Substitutions in a nanobody against an ArsR/SmtB family transcription factor from Facklamia lactis

Target sequence: MNYEKLSDTLKSIADPNRLQIIELLSCGGLKACEILEFFNFSQPTLSYHMKVLCSEDLVHKSKEGRWIFYTLNEDKIAEIDSHLHQIFTKDKDHCLCDPIIKQRKKEKSND

Starting nanobody, numbered sequentially along the chain: DVQLQASGGGSVQAGGSLRLSCVASQNILTKYIMGWYRQVPGSQRERVALILSRITRYAGSVEGRFTISRDNAKNSIYLQMNNLKPEDSAVYYCRAEYGDDYWGQGTQVTVSS

In silico complex, binder last:
């Protein structure tokens, strides 16, 4: 796991608007005008948010005629989800402090 | 081809409540932007509420009083309308949007003072 790369990706989604944009796109690709229906901000502001998400490969942008169309990179999202799950899950086999903590708790309760 | 059927309109006194229902002919609620719109004669349809996934959006005039929800098992969306005012009187339409637009027939809501 590359923690620096993961951290950069997490920084790109650490925004209430970008979190909601990602959730909207989880239902399938959307046009820029469809995403805008859920927000008070302008298309230049949406373009900024989408540029941030695209720079971390979370979202793909395509242009079909006059339409700007956005899709979620589901493989990238699944990779991030897996890495976060791994970080938050206890690893009993590699936790060097766990036996020491249990011994200290046992000594306190016998006092 | 998507068909939408709206129901639940009626007459109510100011301060009352109504619940509108919209049933879709297909399993579309998870990928379509679903919404409620309303129209008074001589005016354009105005957006009242939208839902996609867990994300909702309300017109300022109804926020705090109206709640959009969905039941994917019944292929239905709902609009719970509380503390109704005479200015809420309109024909209410449901809409499904996924590239193309699909509209239900309207259901009349009348709020008397």
């Amino acid at each position: 796991m590359n923690y620096e790369k993961l951290s950069d990706t997490l920084k790109s989604i650490a925004d209430p608007n970008r979190l909601q944009i990602i959730e909207l796109l989880s239902c399938g690709g959307l046009k820029a005008c469809e995403i805008l229906e859920f927000f008070n901000f302008s298309q230049p502001t949406l373009s900024y948010h989408m540029k941030v998400l695209c720079s971390e490969d979370l979202v793909h942008k395509s242009k079909e005629g006059r339409w700007i169309f956005y899709t979620l990179n589901e493989d990238k999202i699944a990779e991030i989800d897996s890495h976060l799950h791994q970080i938050f899950t206890k690893d009993k086999d590699h936790c060097l402090c766990d036996p020491i903590i249990k011994q200290r708790k046992k000594e306190k309760s016998n006092d | 081809d998507v068909q939408l059927q709206a129901s639940g309109g009626g007459s109510v006194q100011a301060g009352g409540s109504l619940r509108l229902s919209c049933v879709a002919s297909q399993n579309i609620l998870t990928k379509y932007i679903m919404g409620w719109y309303r129209q008074v004669p001589g005016s354009q349809r105005e957006r009242v509420a939208l839902i996609l996934s867990r994300i909702t959006r309300y017109a300022g005039s109804v926020e705090g009083r109206f709640t959009i929800s969905r039941d994917n098992a019944k292929n239905s969306i709902y609009l719970q309308m509380n503390n109704l005012k005479p200015e809420d009187s309109a024909v209410y339409y449901c809409r499904a949007e996924y590239g193309d637009d699909y509209w239900g027939q309207g259901t009349q809501v009348t709020v008397s003072s």

All structures and binding outcomes described here were computed predictions, and none was measured in an assay.

The first mutant changed leucine 52 to phenylalanine in CDR2, where the leucine lay against target Leu24, Cys27, Leu30 and Phe38. It was predicted to underperform the starting design, which served as the initial reference. The ring met the same residues, but binder Ser53 lost its hydrogen bond to target Glu23, and binder Arg47 its salt bridge to target Glu37. The extra bulk may have displaced the binder.

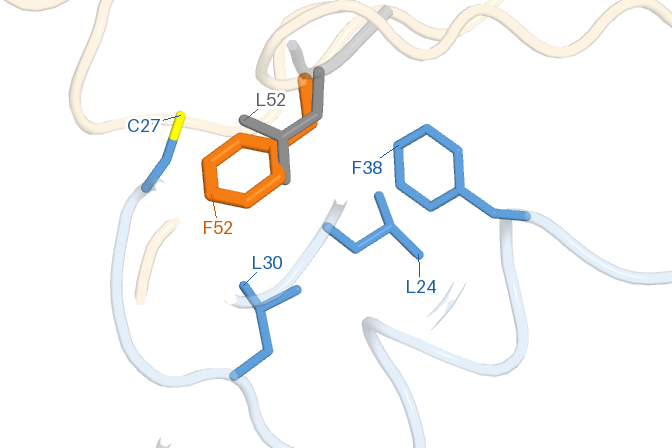
Leucine 52 to phenylalanine, with the old side chain in gray, the new one in orange, and target Leu24, Cys27, Leu30 and Phe38 in blue. Dashes in these pictures mark polar contacts in a single prediction; some don't hold up in repeat predictions, and the text doesn't count them.

Glycine 99 to arginine altered a CDR3 residue that grazed target Lys31 and Glu34. Predicted binding stayed about level, and the substitution was not kept. The arginine found no lasting partner, which suggested that a positive charge near Glu34 was not enough by itself.

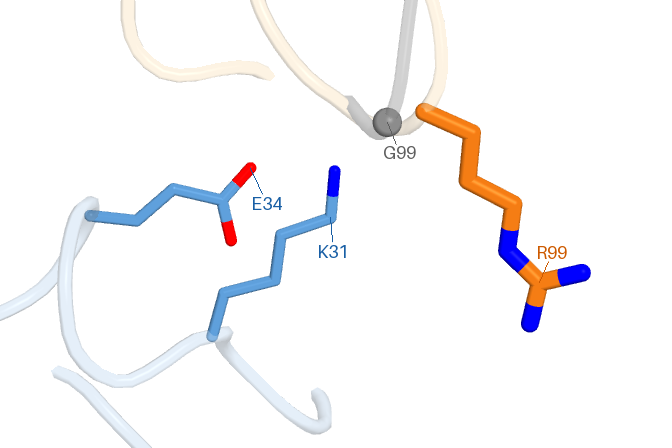
Glycine 99 to arginine, beside target Lys31 and Glu34.

Lysine 31 to serine and isoleucine 33 to valine were combined in CDR1. The lysine had brushed target Cys27, while the isoleucine rested on target Glu34 and Phe38. Predicted affinity decreased relative to the reference. The mutant could not be placed reliably on the target. A shorter residue 33 may have covered Phe38 less well, but neither substitution was tested alone.

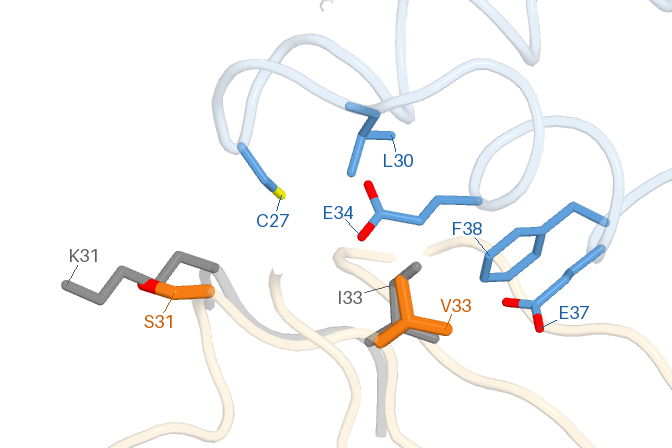
Lysine 31 to serine and isoleucine 33 to valine, near target Cys27, Glu34 and Phe38.

Arginine 95 to lysine was paired with glutamate 97 to isoleucine in CDR3. The arginine had formed a salt bridge with target Glu37, and the glutamate sat near the like charges of target Glu34 and Glu37. The pair shifted modelled binding unfavorably. The bound arrangement was uncertain, so contacts could not explain the loss.

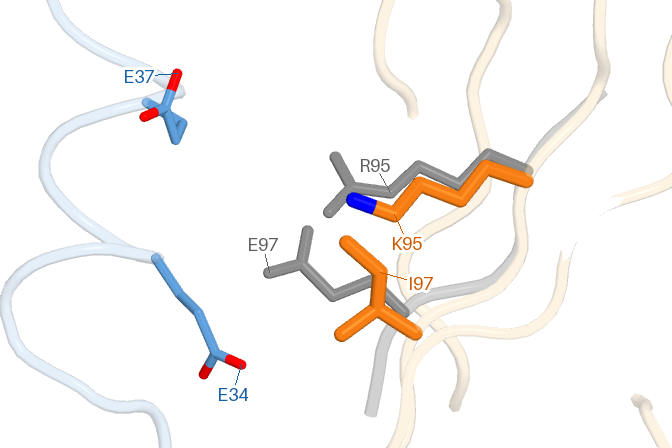
Arginine 95 to lysine and glutamate 97 to isoleucine, with target Glu34 and Glu37.

Isoleucine 51 to proline and arginine 57 to leucine were assessed together in CDR2. The isoleucine had scarcely reached target Phe38, whereas the arginine lay along target Phe38, Phe39 and Asn40 and hydrogen-bonded to the last. The mutant was predicted to underperform the reference by a wide margin, and no dependable complex emerged. Proline removes a backbone hydrogen-bond donor and may have distorted the strand, although its effect was not isolated.

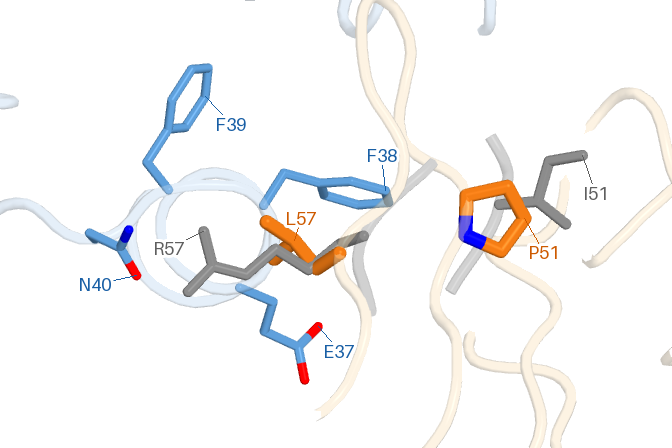
Isoleucine 51 to proline and arginine 57 to leucine, laid onto the reference pose beside target Phe38, Phe39 and Asn40.

Serine 53 to glycine removed a CDR2 side chain that hydrogen-bonded to target Glu23. Computed binding stayed roughly level, and the reference kept its serine. Glycine only skimmed target Cys27, so the hydrogen bond appeared to contribute little.

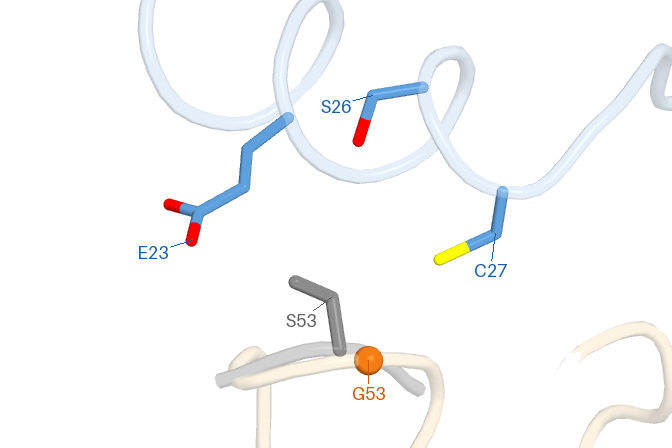
Serine 53 to glycine, with target Glu23, Ser26 and Cys27.

Threonine 30 to phenylalanine in CDR1 accompanied leucine 50 to tyrosine in CDR2. The threonine had lightly touched target Cys27, and the leucine sat against target Glu37 and Phe38. Predicted affinity fell far below that of the reference. The binder's position became ill defined, and either larger side chain could have crowded the interface.

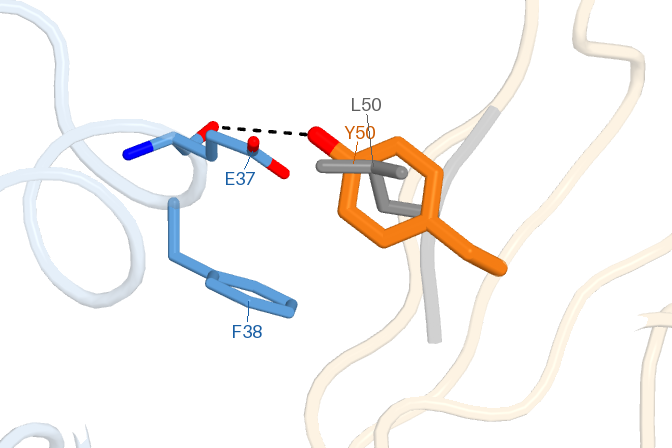
Leucine 50 to tyrosine, with target Glu37 and Phe38.

Arginine 57 to serine shortened the side chain that ran along target Phe38, Phe39 and Asn40. This left predicted binding about where it was, and the reference was unchanged. Serine touched only Phe38, implying that the arginine's more distant contacts were dispensable.

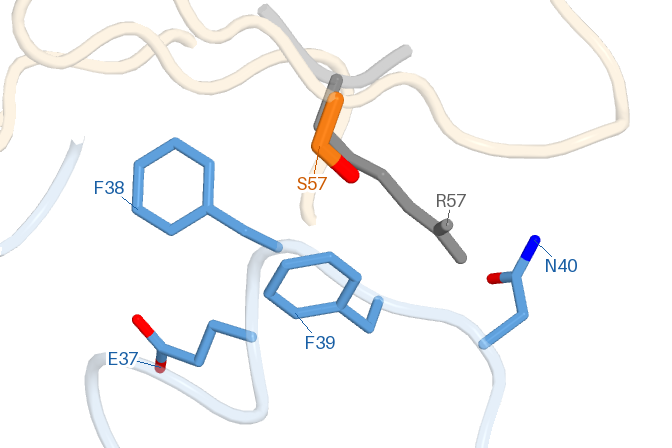
Arginine 57 to serine, with target Phe38, Phe39 and Asn40.

Glutamate 97 to isoleucine was assessed alone, at the position facing target Glu34 and Glu37. The mutant was predicted to underperform the reference and had no well-defined placement. Removing the like charge was evidently insufficient, perhaps because a side chain branched close to the backbone fitted poorly.

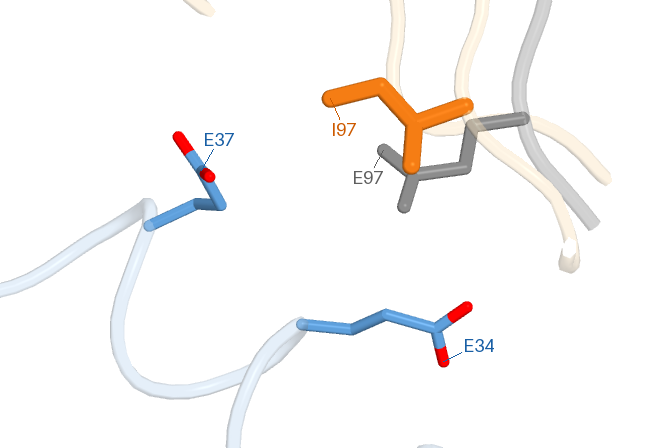
Glutamate 97 to isoleucine, with target Glu34 and Glu37.

Isoleucine 55 to valine and arginine 57 to alanine trimmed CDR2. The isoleucine had contacted target Gln20, Glu23, Leu24 and Phe38, and the arginine target Phe38 through Asn40. Predicted binding rose, and this mutant became the reference. Valine kept the isoleucine's partners, alanine kept only Phe38, and binder Arg47 lost its salt bridge to target Glu37. Smaller side chains may have settled more easily around Phe38, but the contacts neither explained the gain nor assigned it to one substitution.

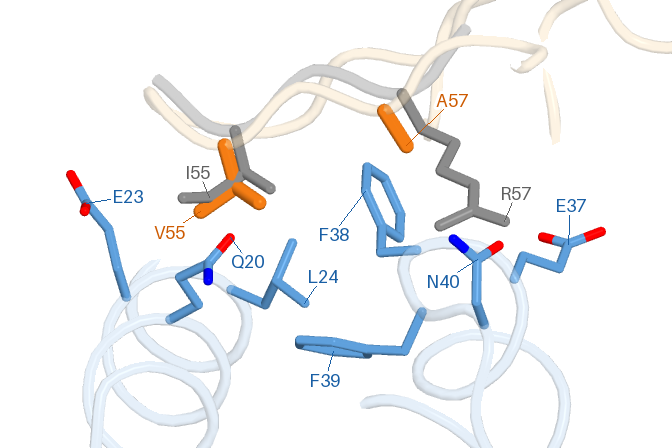
Isoleucine 55 to valine and arginine 57 to alanine, with target Gln20, Glu23, Leu24 and Glu37 through Asn40.

Leucine 52 to phenylalanine was repeated in this reference, where the leucine still met target Leu24, Cys27, Leu30 and Phe38. Modelled affinity decreased. The ring retained those partners and binder Tyr98 reached target Gly29 and Leu30, but binder Val55 lost target Gln20. As in the first mutant, binder Ser53 came against target Cys27, possibly a sign of crowding in the loop.

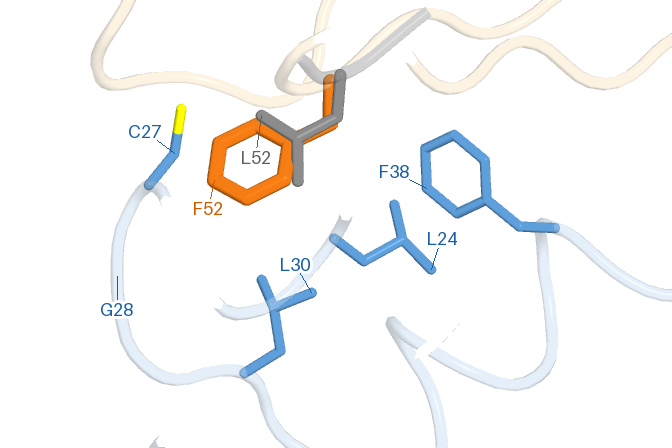
Leucine 52 to phenylalanine, among target Leu24, Cys27, Leu30 and Phe38.

Leucine 52 to serine put a small polar residue at the same hydrophobic patch. The shift in predicted binding was strongly unfavorable. Serine reached only target Phe38, and new hydrogen bonds from binder Ser53 to target Ser26 and the Glu23 backbone apparently could not replace the buried nonpolar surface.

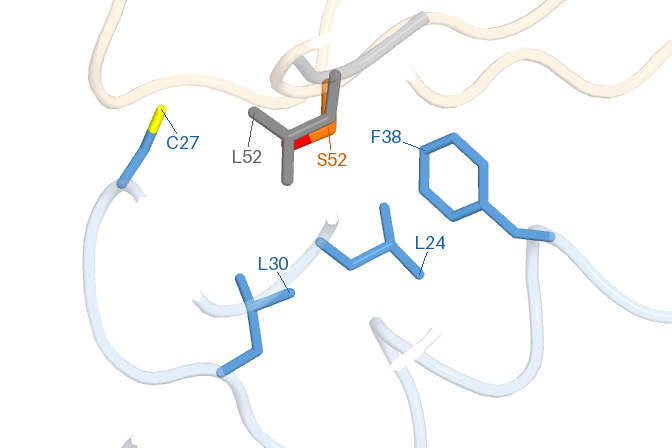
Leucine 52 to serine, among target Leu24, Cys27, Leu30 and Phe38.

Tyrosine 98 to arginine was assessed at a CDR3 position with no persistent target contact. The mutant was predicted to outperform the reference and replaced it. Arginine hydrogen-bonded to the backbone of target Cys27. Its long, positively charged side chain plausibly suited the exposed carbonyl oxygens where that helix ends.

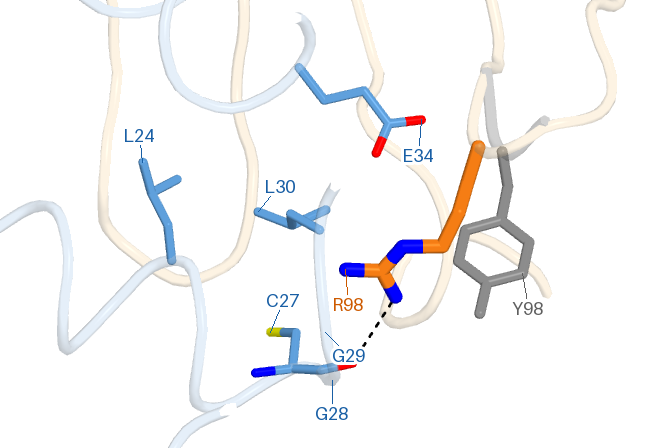
Tyrosine 98 to arginine, near target Cys27, Gly28, Gly29 and Leu30.

Serine 53 to glutamate replaced the hydroxyl bonded to target Glu23 with an acidic group. Predicted binding stayed about level, and serine was retained. The glutamate lay against target Glu23 and Cys27, binder Arg54 gained a backbone hydrogen bond to Glu23, and binder Leu52 lost touch with Cys27. The added contacts may have offset that loss and the charge repulsion.

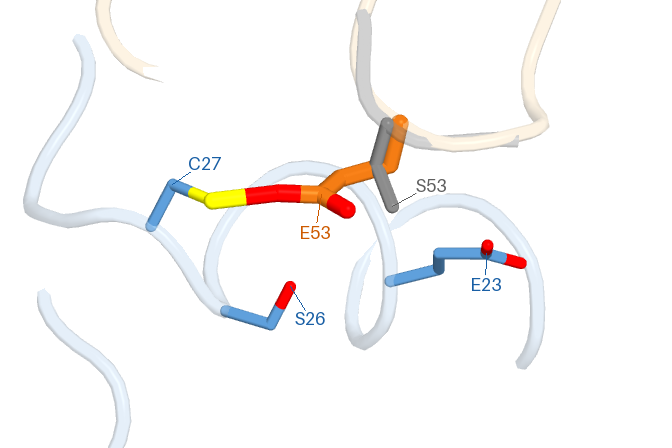
Serine 53 to glutamate, with target Glu23, Ser26 and Cys27.

Threonine 30 to serine removed a methyl group from a CDR1 residue in marginal contact with target Cys27. Expected affinity roughly matched the reference, which was kept. The contact remained marginal, consistent with a peripheral position.

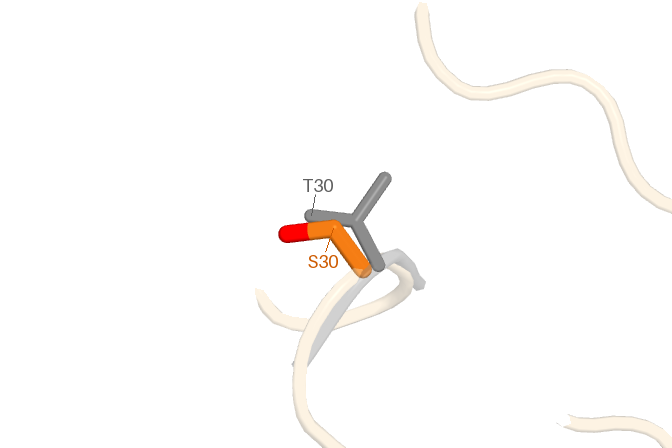
Threonine 30 to serine, with no target residue close enough to be drawn.

Glutamate 97 to phenylalanine replaced the acid lying near target Glu37. It shifted predicted binding favorably and was carried forward. The ring rested on target Glu34 and Glu37. Hydrogen bonds formed from binder Tyr37 to target Glu37, binder Arg47 to target Asn40, and binder Arg98 to the target Gly28 backbone, while binder Val55 lost target Gln20. Since isoleucine had fared worse in an earlier reference, the gain probably reflected a flat ring covering the glutamates' methylene groups as well as relief of repulsion.

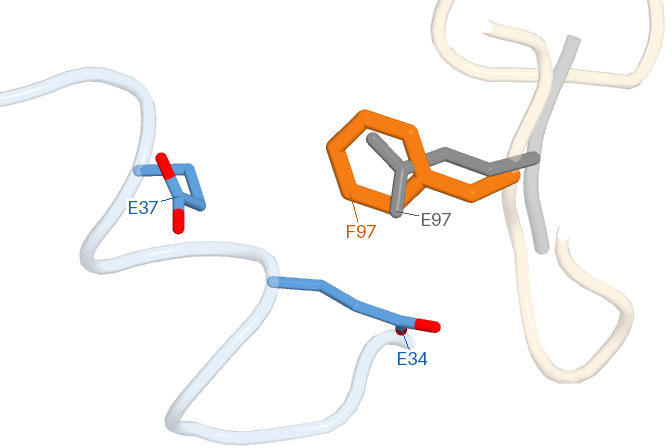
Glutamate 97 to phenylalanine, with target Glu34 and Glu37.

Leucine 52 to phenylalanine and serine 53 to glycine were assessed together. The leucine had occupied the patch of target Leu24, Cys27, Leu30 and Phe38, and the serine by now only grazed target Glu23 and Cys27. The mutant was predicted to outperform the reference and succeeded it. The ring kept the leucine's partners, although binder Arg98 lost its bonds to target Cys27 and Gly28. Glycine may have given the loop room for a ring that had been unfavorable beside serine, but the intervening CDR3 substitutions could also have mattered.

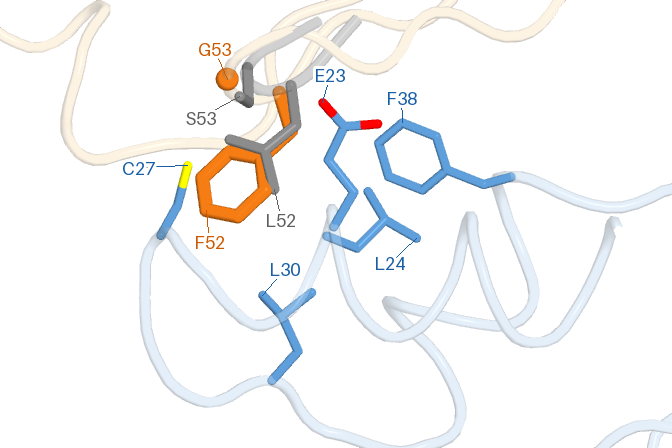
Leucine 52 to phenylalanine and serine 53 to glycine, with target Glu23, Leu24, Cys27, Leu30 and Phe38.

Leucine 50 to tyrosine and alanine 57 to valine enlarged side chains resting on target Phe38, with the leucine also touching target Glu37. Predicted binding dropped sharply. Both new residues still met Phe38, and binder Tyr50 hydrogen-bonded to target Glu37 while binder Tyr37 ceased to. Both mutants containing Tyr50 fared very poorly, which suggested limited room there, although each carried another substitution.

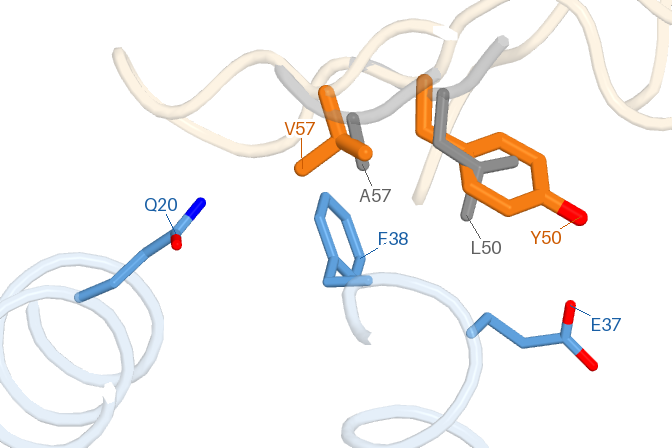
Leucine 50 to tyrosine and alanine 57 to valine, with target Gln20, Glu37 and Phe38.

The best design therefore carried Phe52, Gly53, Val55, Ala57, Phe97 and Arg98. It was predicted to bind far better than the starting nanobody, and its interface was modelled with confidence.

Final sequence: DVQLQASGGGSVQAGGSLRLSCVASQNILTKYIMGWYRQVPGSQRERVALIFGRVTAYAGSVEGRFTISRDNAKNSIYLQMNNLKPEDSAVYYCRAFRGDDYWGQGTQVTVSS

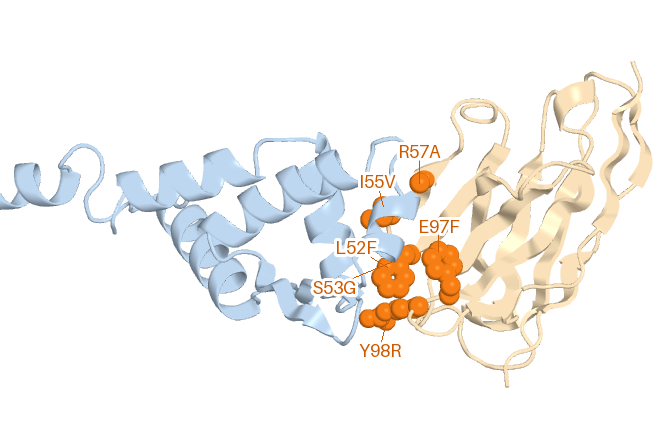
The whole final complex, with the target in pale blue, the binder in pale orange, and side chains that differ from the start as orange spheres.

Overall, the predictions favored nonpolar coverage of target Leu24, Cys27, Leu30 and especially Phe38, around which binder Ile33, Leu50, Phe52, Val55 and Ala57 gathered. Binder position 52 needed a substantial hydrophobic side chain, with phenylalanine preferred only in the design that also had Gly53 and the revised CDR3. Compact residues were favored jointly at binder positions 55 and 57.

Around this core, the predictions favored an aromatic ring at binder position 97 against target Glu34 and Glu37, and arginine at 98, which in the final design bonded to the target Gly29 backbone. Polar contacts completed the rim: binder Arg54 paired with target Glu23, the binder's framework Tyr37 and Arg47 bonded to target Glu37, Arg47 also reached target Asn40, and the binder Gly99 backbone bonded to target Glu34. In the binder, the predictions argued against serine at 52 and isoleucine at 97 and, less certainly because they were tested only in pairs, against tyrosine at 50 and proline at 51.